How does a small protein hold on to an extended strand lined with aromatic and aliphatic side chains and flanked by arginine-rich helices? It has to satisfy backbone hydrogen bonds, cover oily surface and accommodate charge, all at once. That is the problem posed by this site on a lipase chaperone from Endozoicomonas montiporae.

The target sequence, possibly one domain of the protein: MFSDRLRLFFYCYSQGYGAGSEGAVPKRVQAIRQQPQSSQYNLLAAEFGDDVAERMTRTWDQQALWQQRVQAFVVDKERILADQSLNGVQQAAQIAELRKSRFSSQEQKRFRVFLENPNLIVIK

The starting minibinder, 93 residues long: DIVYAFDIIMFFEYDDGDIKLNITADVFIALLDGDEIIEYNLTVVDENTGEEKTYEDIDDLSDYPEITPYLSPEELKELAREFAKKLIEELLQ

Backbone model:
Amino acid sequence: MFSDRLRLFFYCYSQGYGAGSEGAVPKRVQAIRQQPQSSQYNLLAAEFGDDVAERMTRTWDQQALWQQRVQAFVVDKERILADQSLNGVQQAAQIAELRKSRFSSQEQKRFRVFLENPNLIVIK
Amino acid sequence: DIVYAFDIIMFFEYDDGDIKLNITADVFIALLDGDEIIEYNLTVVDENTGEEKTYEDIDDLSDYPEITPYLSPEELKELAREFAKKLIEELLQ
């Protein structure tokens, strides 16, 4: 698939509906991800080397920040929906403004996927 | 009605003898009813200089000619689709 000059040497997935990935490496990485965060780098480094450990923990940190931003939005959306001083039109307008203020135009595609499909937000 | 979404994390090394790059690709792929959403987050490290560049929230990797000679947009997209397809097939078993 790729040229001789480019080598894919590691891959894994997260947030898949595919429980039970058959690859040994994804299963080992997932098991390490469930360990305490303070141990994850050392466990990855011991099995796969420092380069993998640095790149994977960095990626996991970015995924955690995204999840936190989405969850914070959901909490504030629920507060708007529970506000009995607002009608449905007012609630929709405030939620739309909240979305635009917290997520860039480039982020709207990914964000929309999570909001329109709440089951994705609750999957790990 | 079924929606699938994955973050597929891939580590690449490019080496042509002169240029050596470590590329981390986080490919978000969501399969909606008849639609496909793909977004990329890349980290590129030049092994010779140690210089690091990040590219966030990419919709179309073809727009980045400083990357495409080293990492084909179409081959990366096809690989992400193959991984997503395999994961979906495992789910349906």

Every structure here is computed, and effects on binding are judged from those models rather than measured. At the start, the binder's first strand pairs with the target's backbone between R5 and S14, with further contacts from the binder's sheet and helix. Each round mutates the baseline, meaning the best design so far.

Q: What does F to V at position 11, in the binder's first strand, do?

A: It comes out behind in the prediction. Binder F11 pairs with the backbone of target F9 and F10 and packs against both, plus V52, R55 and M56. With valine, no reliable complex emerges, perhaps because the side chain is too short to bridge the target's strand and helix.

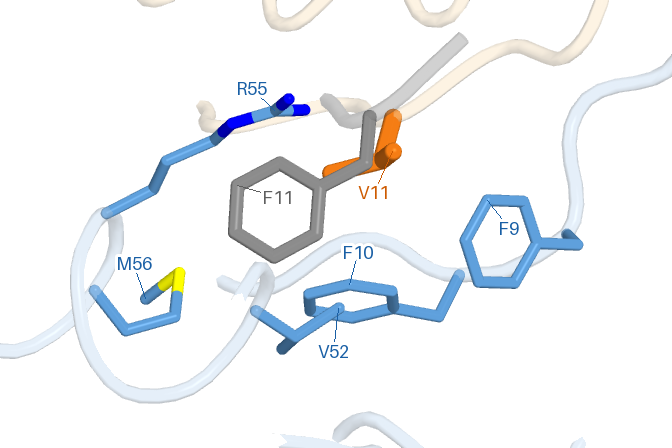
F to V at position 11, with the old side chain gray, the new one orange, and target F9, F10, V52, R55 and M56 blue. Throughout, dashed lines are the polar contacts of just the one model drawn; the text follows the consensus of the predictions, so the two can differ.

Q: How about I to L at position 37, in the third strand?

A: The prediction is essentially unchanged, so the starting design stays. Isoleucine grazes target K109, R112 and V113, while leucine settles against K109. This light contact seems to tolerate either shape.

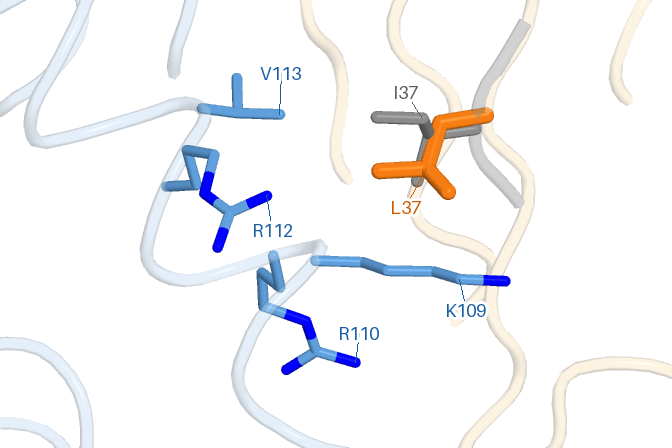
I to L at position 37, beside target K109, R110, R112 and V113.

Q: What follows from F to L at position 11?

A: The calculation strongly favors it, and it becomes the baseline. Leucine keeps the backbone pairing and the packing on target F9, F10, V52 and R55, though not M56. Next door, binder F12 gains a backbone hydrogen bond to target R55. Leucine reaches farther than valine with less bulk than phenylalanine, which may let the strand seat better.

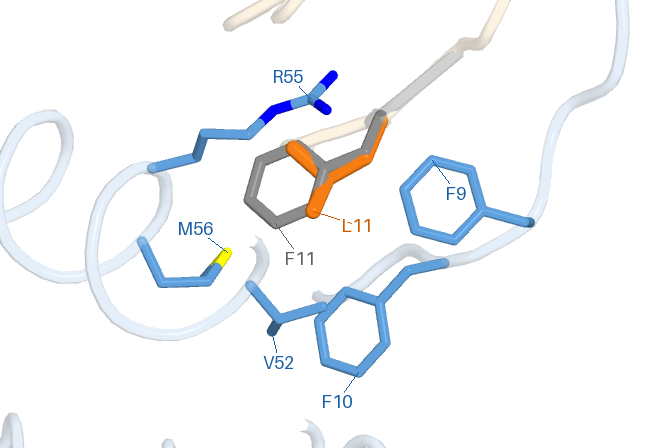
F to L at position 11, among target F9, F10, V52, R55 and M56.

Q: What if F to M at position 12 and E to R at position 13, in the first strand, join E to K at position 90, in the helix?

A: This set is expected to hurt. Binder M12 retains target F2 and L8 but trades L6 for R7. Binder R13 gives up glutamate's salt bridge to target R55 and puts a positive charge near target R7, a plausible cost. Binder K90 removes a like-charge pairing with target E22 and hydrogen-bonds to S21, without rescuing the set.

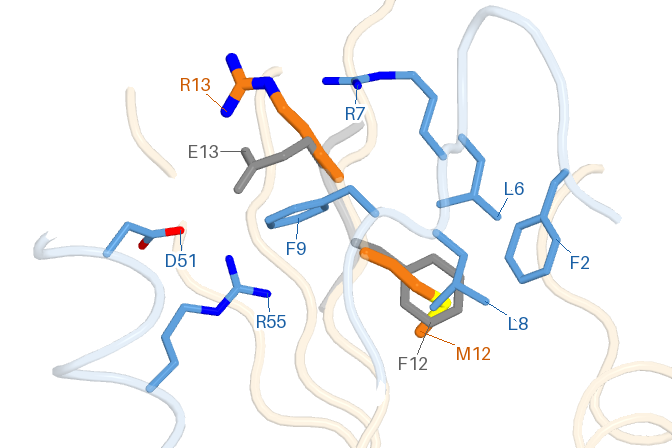
F to M at position 12 and E to R at position 13, with target F2, L6, R7, L8 and R55.

Q: How do F to Y at position 6, E to L at position 13 and L to Y at position 91 fare?

A: They fall behind the baseline in the prediction. Binder Y6 picks up target Q15, while Y91, near the helix's end, finds no lasting partner. Binder L13 still lies against target F9 but cannot form a salt bridge, and binder V3 loses target N117 and L120. Either loss could contribute.

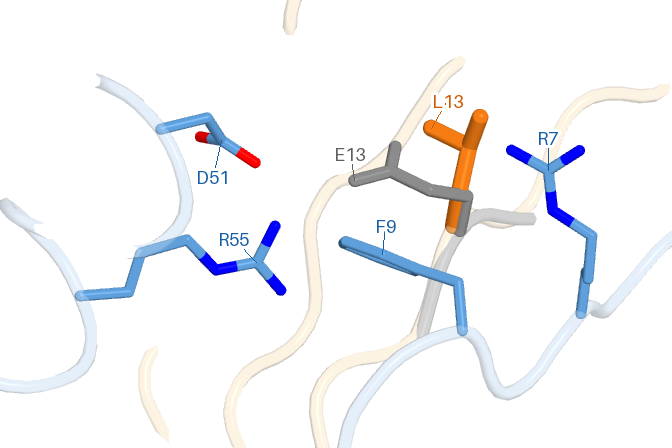
E to L at position 13, near target R7, F9, D51 and R55.

Q: What comes of A to V at position 5, L to T at position 11 and E to K at position 75?

A: The calculation heavily disfavors them and gives no dependable complex. In the baseline, binder A5 touches target L120, and binder E75, in the helix, rests on target M1 and F2. Threonine at 11 is a suspect, being short and beta-branched like valine, and polar too, but its effect is not isolated.

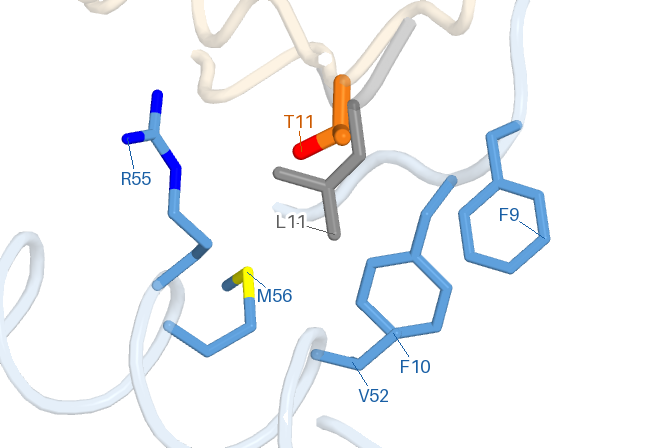
L to T at position 11, with target F9, F10, V52, R55 and M56.

Q: And F to Y at position 12, D to W at position 15 and, in the second strand, D to A at position 26?

A: These come out far behind in the prediction, leaving the binder's placement uncertain. Binder F12 normally nestles among target F2, L6 and L8, where a hydroxyl may be unwelcome. Alanine cannot reproduce the hydrogen bond from binder D26 to target Q63, and tryptophan adds bulk where binder D15 pairs with target R5. The blame cannot be divided.

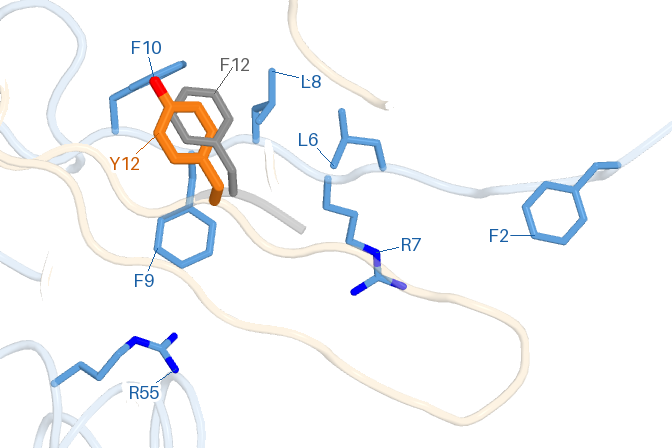
F to Y at position 12, beside target F2, L6, L8 and R55.

Q: What happens with D to T at position 7 and I to Y at position 9, in the first strand, plus F to I at position 83, in the helix?

A: The combination is disfavored by the calculation. Binder T7 keeps its backbone bond to target S14 but loses Q63 and the salt bridge to R110. Binder Y9 adds target Y13 and Q63 to isoleucine's partners, C12, M56 and T59, and binder I83 touches target Y13 as well as Y11. Touching more residues need not mean a better fit.

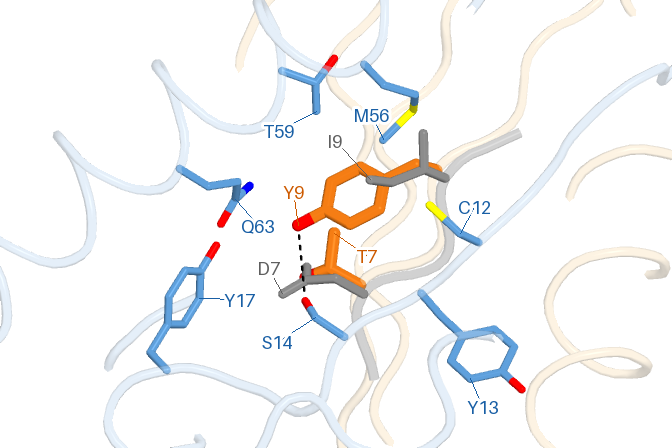
I to Y at position 9 and D to T at position 7, with target C12, Y13, S14, M56, T59 and Q63.

Q: Where do L to M at position 11, D to S at position 16 and L to F at position 79 leave the design?

A: Behind in the prediction. Binder M11 keeps leucine's partners and reaches target M56, as phenylalanine does. Binder S16 stays against target R5, without aspartate's complementary charge. In the helix, binder F79 spreads from target F2 onto L8 and Y11, while binder E75 loses target M1. These contacts single out no cause.

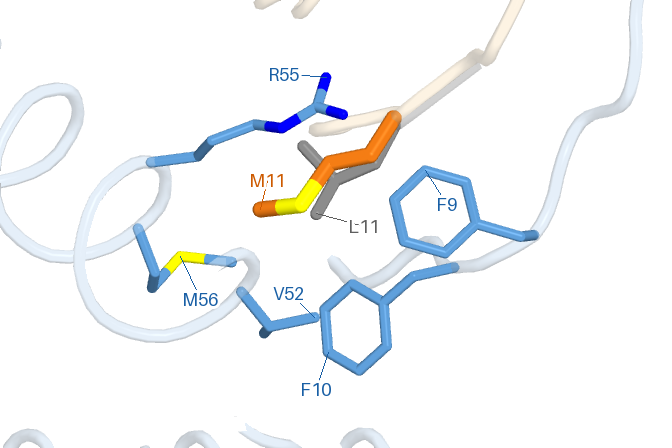
L to M at position 11, amid target F9, F10, V52, R55 and M56.

Q: What is the effect of I to N at position 2, M to S at position 10 and L to W at position 91?

A: Together they are expected to hurt. Binder position 2, in a loop, has no stable contact either way, and binder W91 gains target I123. Binder M10 lies on target L8, which the small, polar serine only brushes, so lost hydrophobic packing is a reasonable explanation.

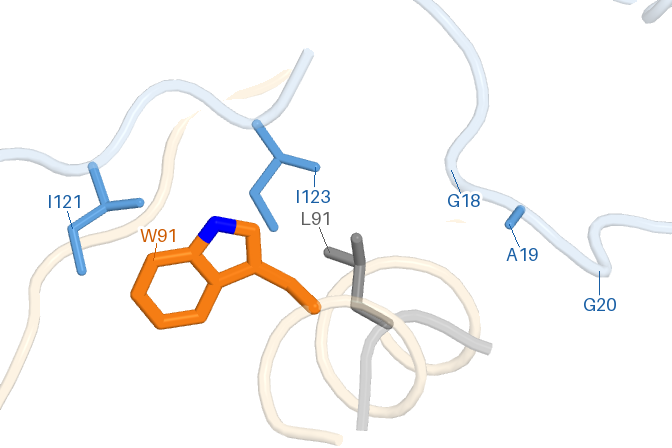
L to W at position 91, near target G18, A19, G20, I121 and I123.

Q: How does the design respond to F to V at position 12, E to V at position 13 and L to G at position 91?

A: It drops far behind in the prediction, with no trustworthy binding arrangement. Valine probably cannot span target F2, L6 and L8 as binder F12 does, and it cannot replace the salt bridge of binder E13. Glycine may also loosen the end of the binder's helix.

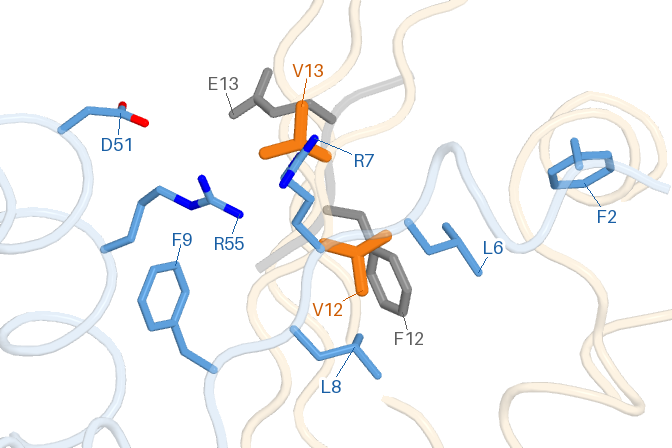
F to V at position 12 and E to V at position 13, with target F2, L6, R7, L8, F9 and R55.

Q: What does F to N at position 83 do alone?

A: The calculation disfavors it. Binder F83 leans on target Y11; asparagine keeps that contact and adds a hydrogen bond to Y13, while binder I9 loses its packing on target C12. In this baseline, the polar bond apparently does not repay the loss of aromatic surface.

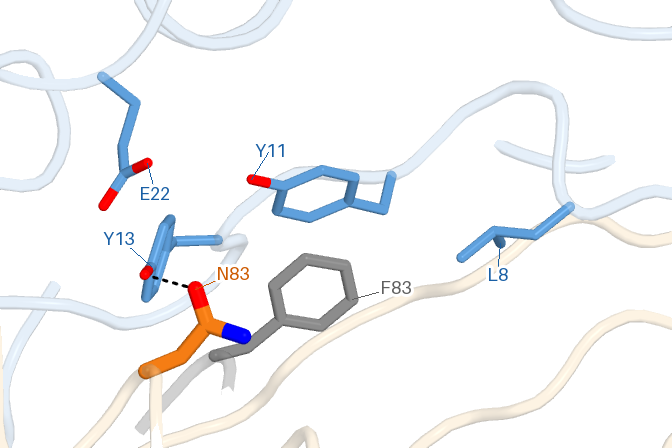
F to N at position 83, beside target L8, Y11, Y13 and E22.

Q: What about D to Q at position 59, in a loop?

A: It comes out about level in the prediction and is not kept. Aspartate only skims target K109, whereas glutamine hydrogen-bonds to the backbone of target Q106. Binder D57 loses its own contact with Q106, so the changes may cancel.

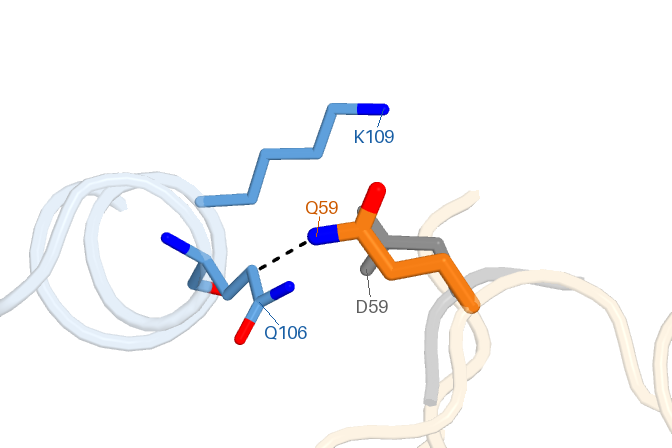
D to Q at position 59, with target Q106 and K109.

Q: How do D to N at position 7, E to K at position 56 and E to D at position 75 compare with the baseline?

A: They come out ahead in the prediction, and all are carried forward. Binder N7 keeps the backbone bond to target S14 and the contact with Q63, although the R110 salt bridge goes. Binder K56, in the fourth strand, just reaches target Q62. The shorter binder D75 stays on target M1 and F2 and adds a hydrogen bond to the M1 backbone. That bond may contribute, but no mutation is tested alone.

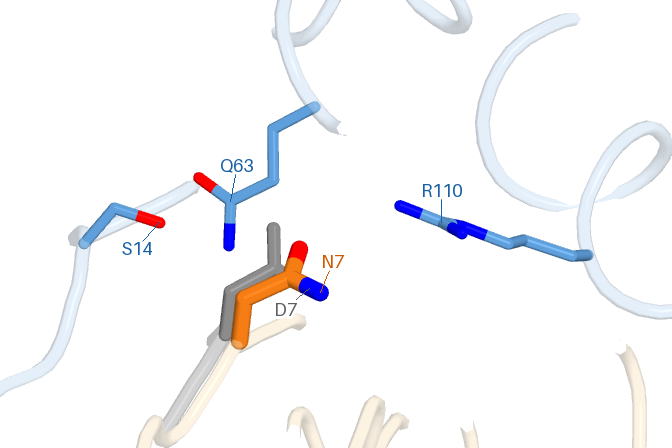
D to N at position 7, near target S14, Q63 and R110.

Q: What results from I to L at position 2, D to L at position 15 and D to N at position 16?

A: This set is expected to help and becomes the baseline. Binder L2 packs against target Y17 and N117, where isoleucine has no lasting hold. Binder L15 preserves the backbone pairing with target R5, and N16 adds a hydrogen bond to that arginine. Binder A5 now pairs with the backbone of target Y17, and binder D35 forms a salt bridge with target R112. The first strand may thus be better secured at both ends.

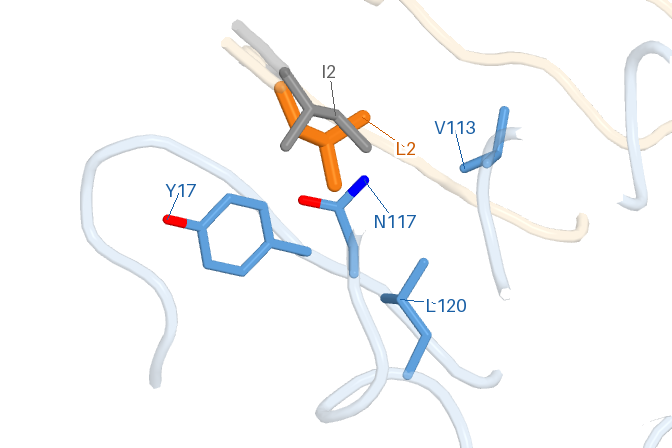
I to L at position 2, beside target Y17, V113, N117 and L120.

Q: What if N to D at position 16, P to K at position 69 and F to N at position 83 arrive together?

A: The calculation finds little difference, and the baseline stands. Binder D16 forms a salt bridge with target R5, loop position 69 stays without a steady partner, and binder N83 gives up most of the packing on target L8 and Y11. Since asparagine at 83 is disfavored alone in an earlier round, gains and losses may offset here.

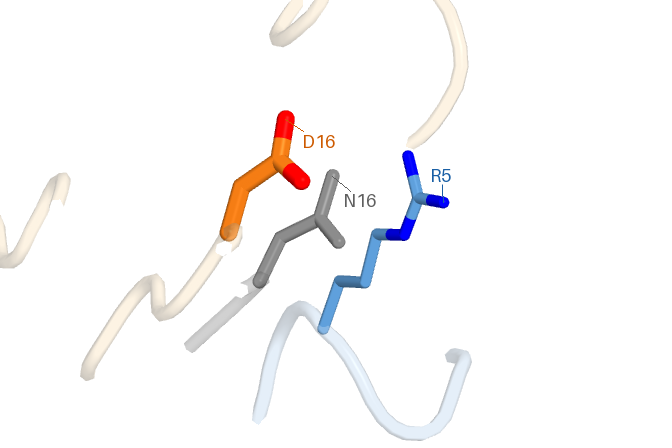
N to D at position 16, with target R5.

Q: How do L to V at position 11, N to D at position 16 and T to E at position 54 turn out?

A: They are strongly disfavored by the calculation, which yields no credible complex. Binder T54, in the fourth strand, has no regular target contact to lose, and aspartate at 16 sits against target R5 in earlier baselines. Suspicion falls on shortening binder L11, which packs on target F9, F10, V52 and R55, since valine alone also unsettles the complex in the first round.

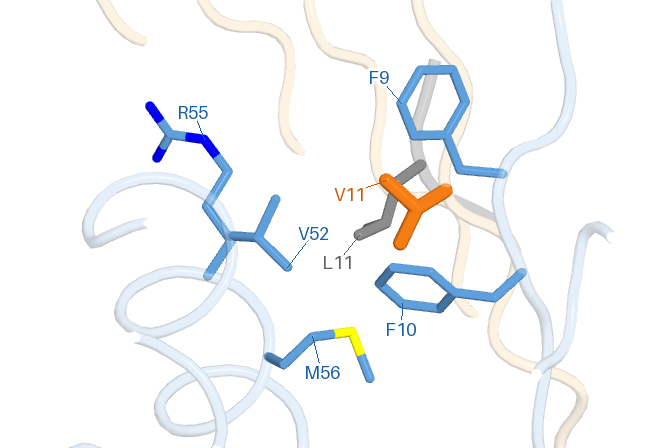
L to V at position 11, among target F9, F10, V52, R55 and M56.

The best design overall carries the new residues L2, N7, L11, L15, N16, K56 and D75. It comes out far ahead of the start in the prediction, with a confidently modelled interface.

Its sequence: DLVYAFNIIMLFEYLNGDIKLNITADVFIALLDGDEIIEYNLTVVDENTGEEKTYKDIDDLSDYPEITPYLSPEDLKELAREFAKKLIEELLQ

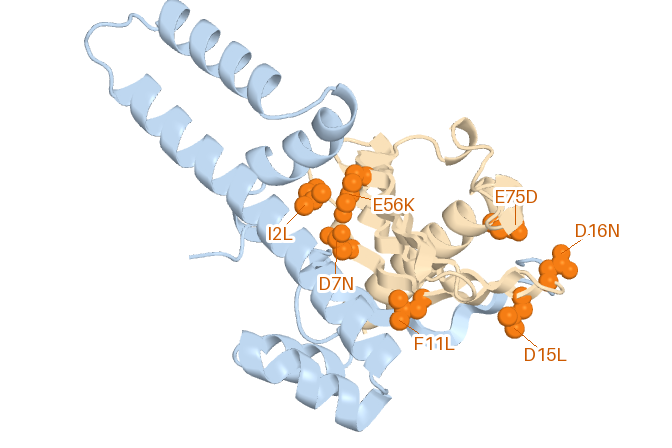
The whole final complex, with the target pale blue, the binder pale orange and side chains that differ from the start as orange spheres.

For this target, the predictions favor a long binder strand whose positions 5, 7, 9, 11, 13 and 15 pair with the target's backbone from Y17 to R5. The clearest preference is leucine at binder position 11, between target F9, F10, V52 and R55. On weaker evidence from combined mutations, they favor isoleucine at 9, methionine at 10, phenylalanine at 12 for the target's F2, L6 and L8 patch, and glutamate at 13 near target R7 and R55.

Around that core, the favored binder has leucine at 2 against target Y17 and small polar side chains at 7, 16 and 75. Binder F83 covers target L8 and Y11, and binder F28, never varied, covers target R110, V113 and F114. The predictions argue most firmly against short, beta-branched residues at 11, and more tentatively against replacing F12, removing the acid at 13 or making 83 polar.